Side chains at the interface between a minibinder and a plant transposase domain

The surface covered by the binder is built around a greasy patch. On a helix of the target, F13, I14 and F17 present nonpolar side chains, and W66, on a nearby strand, adds another aromatic ring. Positive charge borders the patch, from R18 on the helix and R64 on a strand. Farther out lie a loop with L52, H54 and F55, another loop with S82 and E83, and a stretch around V91, G92 and T93 where the target's backbone is open to hydrogen bonding.

The target is a Transposase Tnp1/En/Spm-like domain-containing protein from Mesangiospermae, and the chain shown may be only one domain of it. The binder is a minibinder of 68 residues. All structures here are models, and every effect on binding is a computed estimate that no experiment has tested.

Target sequence: MLISINLYLTMSFIFYFRSIKNSKKKCNLLDISGSGKIVAEGHWSSSDPNQLVHFVPLGPNAMRVWVDMPSIPDALLWRPTSELECIKDAVGTTIAWPSKKVVVL

Starting design: MAKLYRFSNGNDPIIYLLETEDGRYFVKDEGDDNWIPVTVISEKATKSGKLVRFKFDDGTTLLHYLIQ

In the starting design, L62 and I15 of the binder sit on the greasy patch, D57 and D58 form salt bridges with the target's R18, and Y65 reaches the loop at H54 and F55. Each variant below is built from the current lead, which at the outset is this starting design, and replaces it only if the modelled interface improves.

1. The first variant carries the substitution L62A, and its predicted affinity is lower, so the current lead stays. L62 lies on strand 6 of the binder, where its side chain touches F13, F17 and W66 of the target. With alanine there, the model no longer places the binder confidently, so no new contacts can be read. Alanine is nonpolar too but much smaller, and probably fills too little of the space between these aromatic residues.

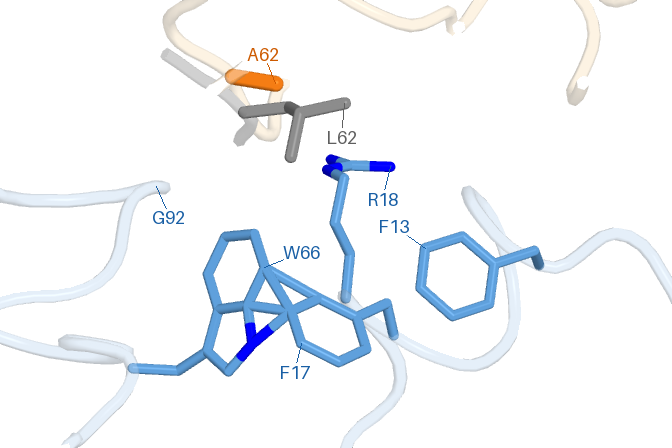
Close-up of L62A, with the old side chain in gray, the new one in orange, and the target's F13, F17, R18, W66 and G92 in blue. The close-ups each come from a single predicted structure, whose polar contacts are dashed; the description keeps to bonds found in a majority of the models.

2. Next comes S48H, in a binder loop. The modelled interface improves, and this variant becomes the current lead. S48 has no lasting contact with the target, whereas H48 lies against the target's F55. Elsewhere, the binder's H64 now touches F13, while T60 lets go of R18. A plausible reason for the gain is that histidine brings an aromatic ring to an aromatic neighbor, which serine cannot do.

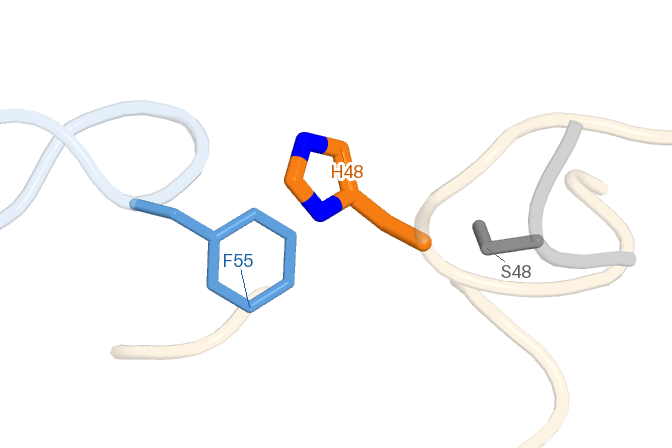
Close-up of S48H beside the target's F55.

3. The substitution P13Y, in the loop before strand 2, leaves predicted affinity essentially unchanged, and the current lead is kept. P13 rests on the target's F13, but Y13 holds no steady contact, and the whole binder shifts in the model. The binder's D12 and I15 leave F13, and I15 also leaves I14. In exchange, the backbone of G10 bonds to the backbone of H54 and F55, and N11 touches L52. The new contacts may roughly offset the lost ones.

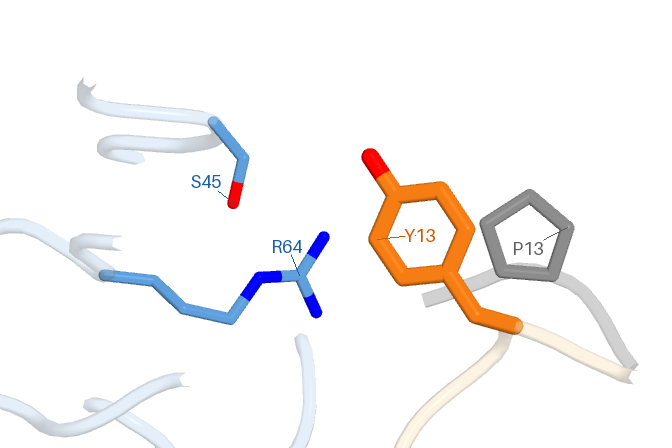
Close-up of P13Y, with the old binder laid onto the new pose and the target's S45 and R64 drawn.

4. Two substitutions arrive together here, K47R in a loop and L63F on strand 6. Their combined predicted effect is negative, so the lead does not change. K47 makes no lasting contact; R47 gains a hydrogen bond to E83 of the target, though through its backbone and not its new side chain. L63 touches T93 and pairs backbone to backbone with G92, and F63 keeps both contacts while also touching G92 with its ring. The binder's K44 and T60 pick up contacts as well, with E83 and R18. The contacts therefore do not explain the loss, and the pair cannot show which substitution is responsible.

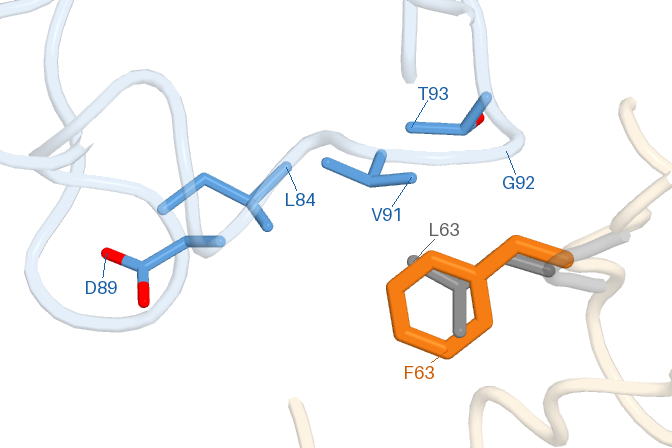
Close-up of L63F near the target's L84, D89, V91, G92 and T93.

5. K47N changes the same loop position on its own, and the modelled interface neither improves nor deteriorates to any real degree. The current lead carries on. Neither the lysine nor the asparagine holds a steady contact with the target, which fits the flat result: a side chain that does little at the interface can probably be exchanged at little cost.

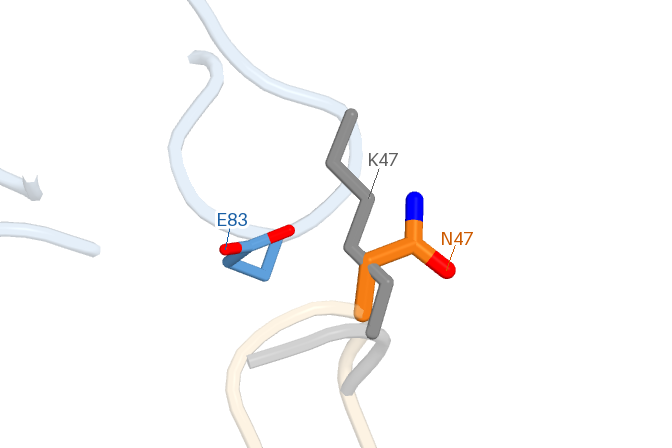
Close-up of K47N, with the target's E83 drawn.

6. R53V and L63H, on the neighboring strands 5 and 6, are tested as a pair, and the modelled interface deteriorates greatly. The lead stays as it was. R53 uses its side chain to hydrogen-bond to the target's backbone at D89 and V91, while L63 touches T93 and pairs with the backbone of G92. The model gives no trustworthy placement for the variant, so its contacts cannot be listed. Valine cannot form the hydrogen bonds of arginine, which may account for part of the loss, but the share of each substitution remains unknown.

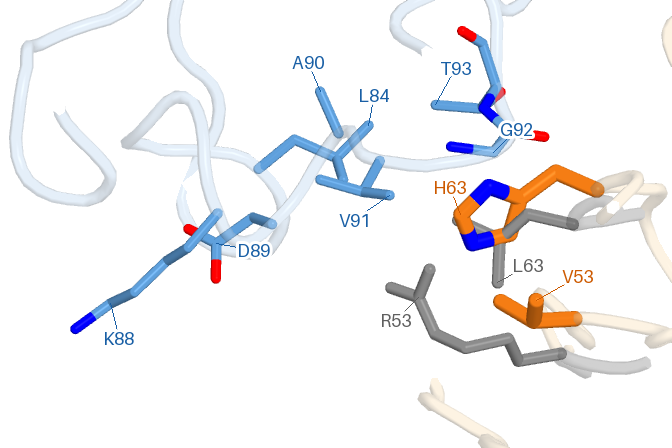
Close-up of L63H and R53V near the target's L84, K88, D89, A90, V91, G92 and T93.

7. With D12G, in the loop before strand 2, predicted affinity is lower, and the variant is not carried forward. D12 touches the target's F13 and forms a salt bridge with R64. The glycine version has no reliable pose. Since glycine has neither a charge nor a side chain, it can replace neither contact, and this is the likeliest reason for the drop.

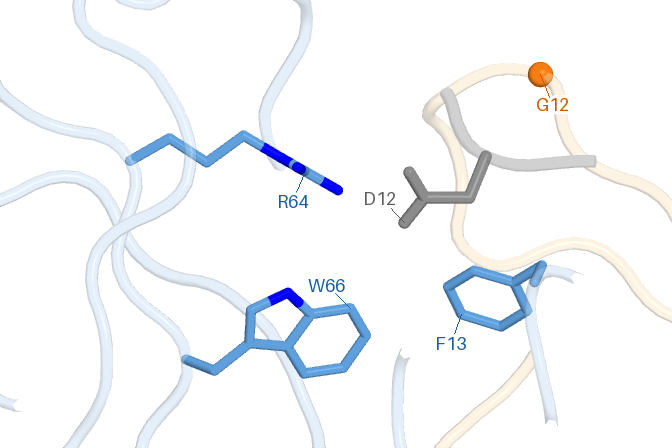
Close-up of D12G, with the variant laid onto the earlier design's pose and the target's F13, R64 and W66 drawn.

8. Y65E, on strand 6, has a strongly negative predicted effect, and the current lead remains in place. Y65 lies against H54 and F55 of the target and hydrogen-bonds with H54. Once glutamate takes its place, the binder is no longer positioned with confidence. Glutamate is polar but has no aromatic ring, and its negative charge probably suits the neighborhood of F55 poorly.

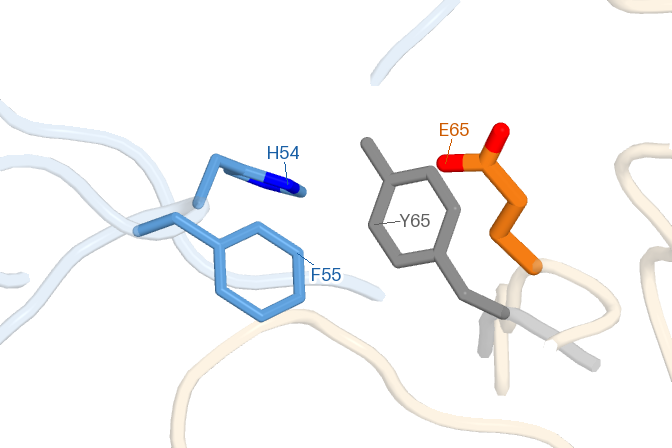
Close-up of Y65E near the target's H54 and F55.

9. S8T, on strand 1, and W35F, in a loop, are introduced together. The modelled interface improves, and the double variant becomes the current lead. Neither position touches the target steadily, before or after, and the only change listed at the interface is a small loss, as the binder's D32 leaves S12. The contacts do not explain the gain. It may come from within the binder, but that is a guess, and the two substitutions have not been separated.

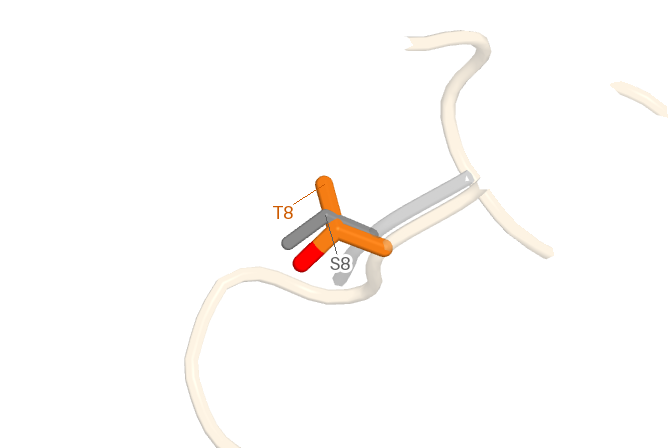
Close-up of S8T, where no target residue is close enough to be drawn.

10. Y65F returns to strand 6 with a gentler change than glutamate, yet predicted affinity is much lower, and the lead is unchanged. Phenylalanine keeps the aromatic ring of tyrosine and lacks only its hydroxyl group. Y65 touches H54 and F55 and hydrogen-bonds with H54, but the model finds no dependable pose for F65. The hydroxyl, and with it the bond to H54, therefore seems to matter in its own right.

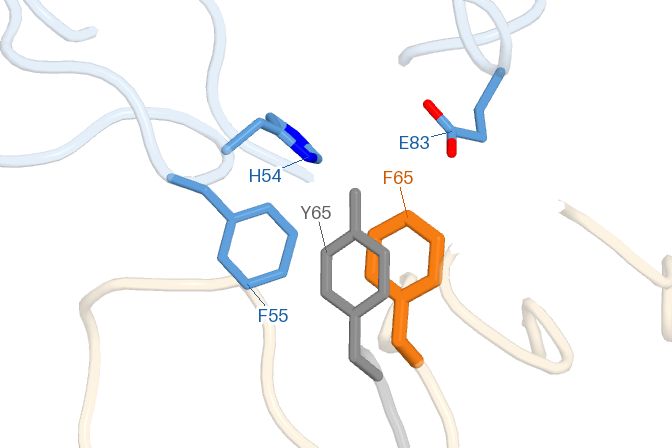
Close-up of Y65F near the target's H54, F55 and E83.

11. N11H, in the loop before strand 2, has a positive predicted effect, and the variant becomes the current lead. N11 hydrogen-bonds with the target's Q51. H11 instead lies against R64 and T94 and hydrogen-bonds with T94. Two older contacts disappear: the salt bridge between the binder's D12 and R64, and the hydrogen bond from K44 to the backbone of S82. Histidine is larger than asparagine and can still hydrogen-bond, so its broader contact may outweigh those losses.

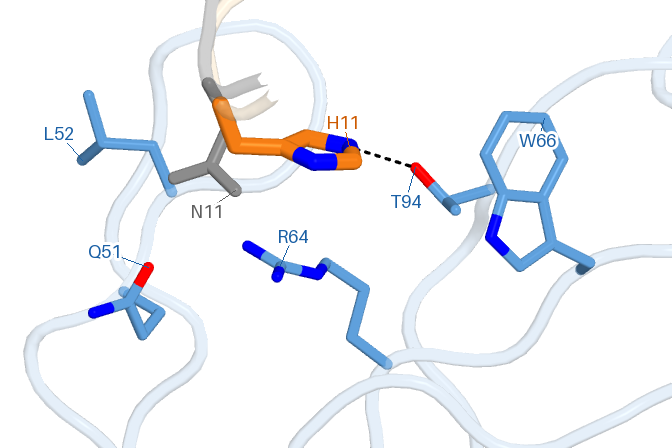
Close-up of N11H near the target's Q51, L52, R64, W66 and T94.

12. D12L puts a nonpolar side chain where the aspartate was, and the modelled interface deteriorates greatly. The lead is retained. D12 touches F13 of the target, while L12 touches both F13 and W66, so the substituted position itself gains contact. The losses fall elsewhere: H11 moves off T94, T61 off V91 and H64 off F13, although T60 regains R18. Leucine also removes a negative charge from the vicinity of R64, which may contribute, even though the current lead no longer shows that salt bridge.

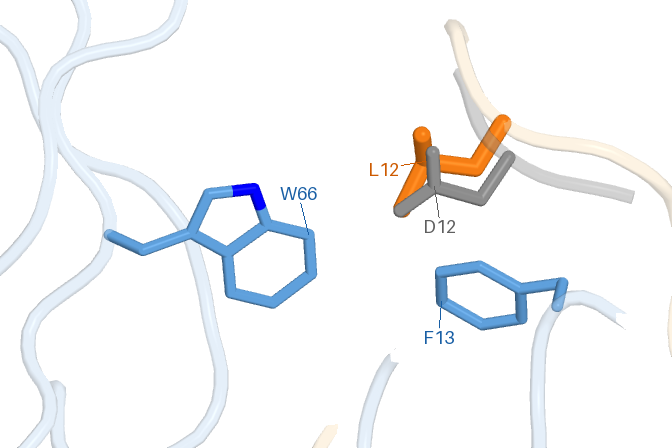
Close-up of D12L near the target's F13 and W66.

13. I36V, in a loop, is combined with L62M, on strand 6, and predicted affinity falls sharply, leaving the lead where it was. I36 only grazes I14 and R18, and V36 only grazes I14. The larger change in contact is at position 62, where leucine rests on F13, F17 and W66 but methionine has just marginal contact with F17 and G92. The binder's T61 and H64 also lose V91 and F13. Lost nonpolar contact at position 62 is a likely cause, though the pair does not isolate it.

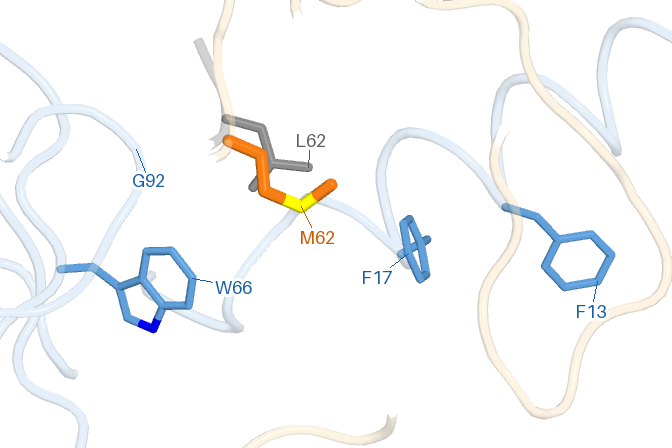
Close-up of L62M near the target's F13, F17, W66 and G92.

14. L66I, near the end of strand 6, exchanges one nonpolar side chain for another of the same size but different shape. The predicted effect is strongly negative, and the current lead stands. Neither leucine nor isoleucine has a lasting contact with the target here, so the interface offers no explanation. The cause may lie in how the binder itself folds, which the contacts cannot confirm.

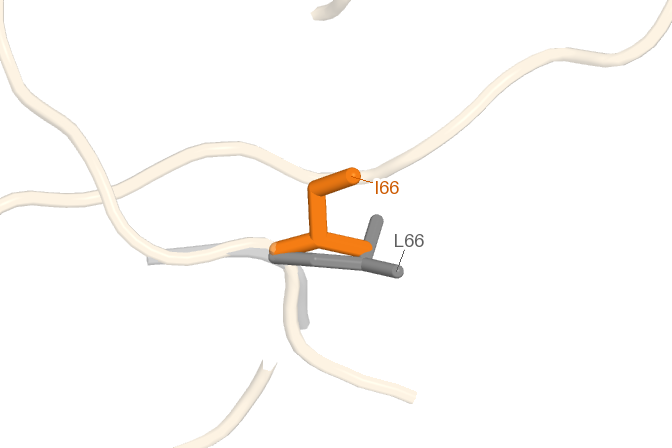
Close-up of L66I, where no target residue is close enough to be drawn.

15. N9D and H11N sit close together in one loop, and the second restores the original asparagine at position 11. Predicted affinity is much lower, so the lead keeps its histidine. N9 only brushes W66, whereas D9 forms a salt bridge with R64 and a hydrogen bond with T94. H11 gives up its contacts with R64 and T94, and N11 rests on Q51 and L52 instead. T60 gains R18 and the backbone of L63 gains a hydrogen bond to T93, but T61 leaves V91, and both L62 and H64 leave F13. The lost nonpolar contact around F13 may outweigh the new charge pair, though the two substitutions cannot be told apart.

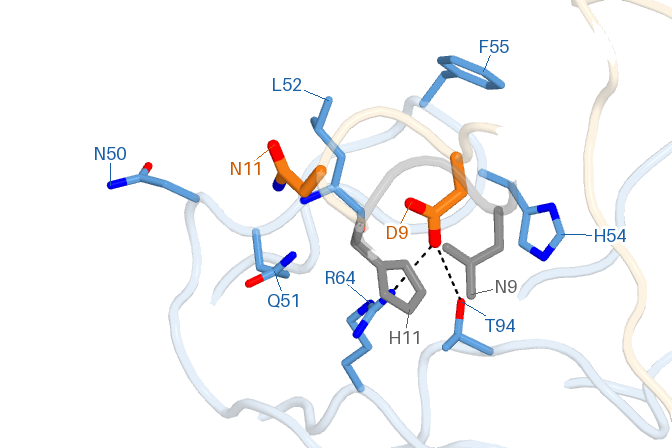
Close-up of H11N and N9D near the target's N50, Q51, L52, H54, F55, R64 and T94.

16. L63S, on strand 6, causes a large deterioration of the modelled interface, and the lead is not replaced. The backbone pairing with the target's G92 survives, but serine no longer touches T93. T61 also leaves V91, while D32 regains S12. Serine is smaller and more polar than leucine, so the loss of nonpolar contact is a reasonable explanation, and the backbone pairing alone does not appear to be enough.

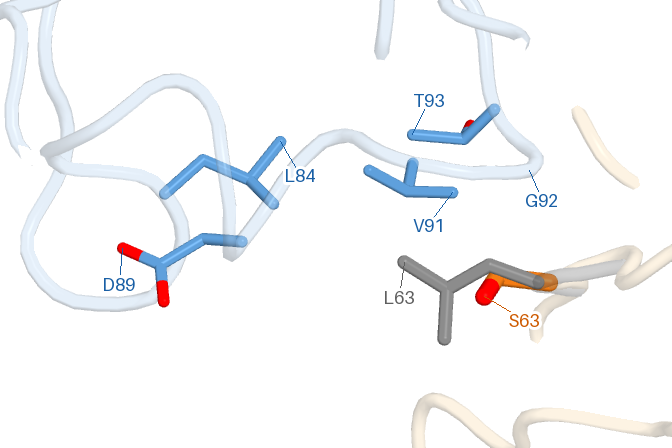
Close-up of L63S near the target's L84, D89, V91, G92 and T93.

The best design overall is therefore the lead that came out of N11H. It carries S8T, N11H, W35F and S48H, and its predicted affinity is much higher than that of the starting design.

Final design: MAKLYRFTNGHDPIIYLLETEDGRYFVKDEGDDNFIPVTVISEKATKHGKLVRFKFDDGTTLLHYLIQ

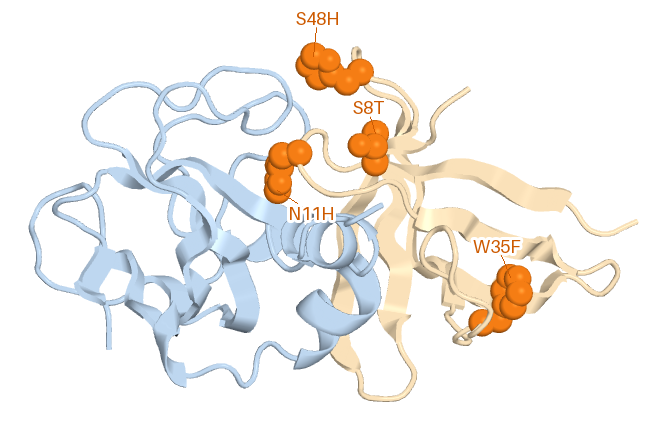
The whole final complex, with the target in pale blue, the binder in pale orange, and the side chains that differ from the start as orange spheres.

What does this target want from a binder? The predictions favor a nonpolar side chain of leucine's size and shape at position 62, facing F13, F17 and W66. Alanine there is predicted to weaken binding, and so is methionine, although methionine was tested only alongside I36V. At position 63 leucine is again favored. Serine alone costs a great deal, while phenylalanine and histidine appear only in losing pairs, so their own effects remain open.

Position 65 calls for tyrosine, with both its ring and its hydroxyl, against H54 and F55: neither phenylalanine nor glutamate is an adequate substitute in the models. Position 12 favors aspartate near F13 and R64, since both glycine and leucine lower predicted affinity. Histidine is favored at position 48, beside F55, and at position 11, beside R64 and T94. The arginine at position 53, which bonds to the target's backbone, looks worth keeping, but it was changed only together with L63. The acidic residues D57 and D58, paired with the target's R18, seem well matched in charge, but they were never varied.

Positions 13 and 47 look more tolerant, as P13Y and K47N make no real difference. Distance from the target is no guarantee of tolerance, however: L66 has no steady contact, yet changing it to isoleucine is predicted to be very costly, while S8T and W35F together help without touching the target. The predictions advise against trimming or reshaping the nonpolar side chains of strand 6, removing the hydroxyl of Y65, or judging a substitution only by the contacts it adds. D12L gains a contact with W66 and the N9D and H11N pair gains a salt bridge, yet both variants fall well behind in the models.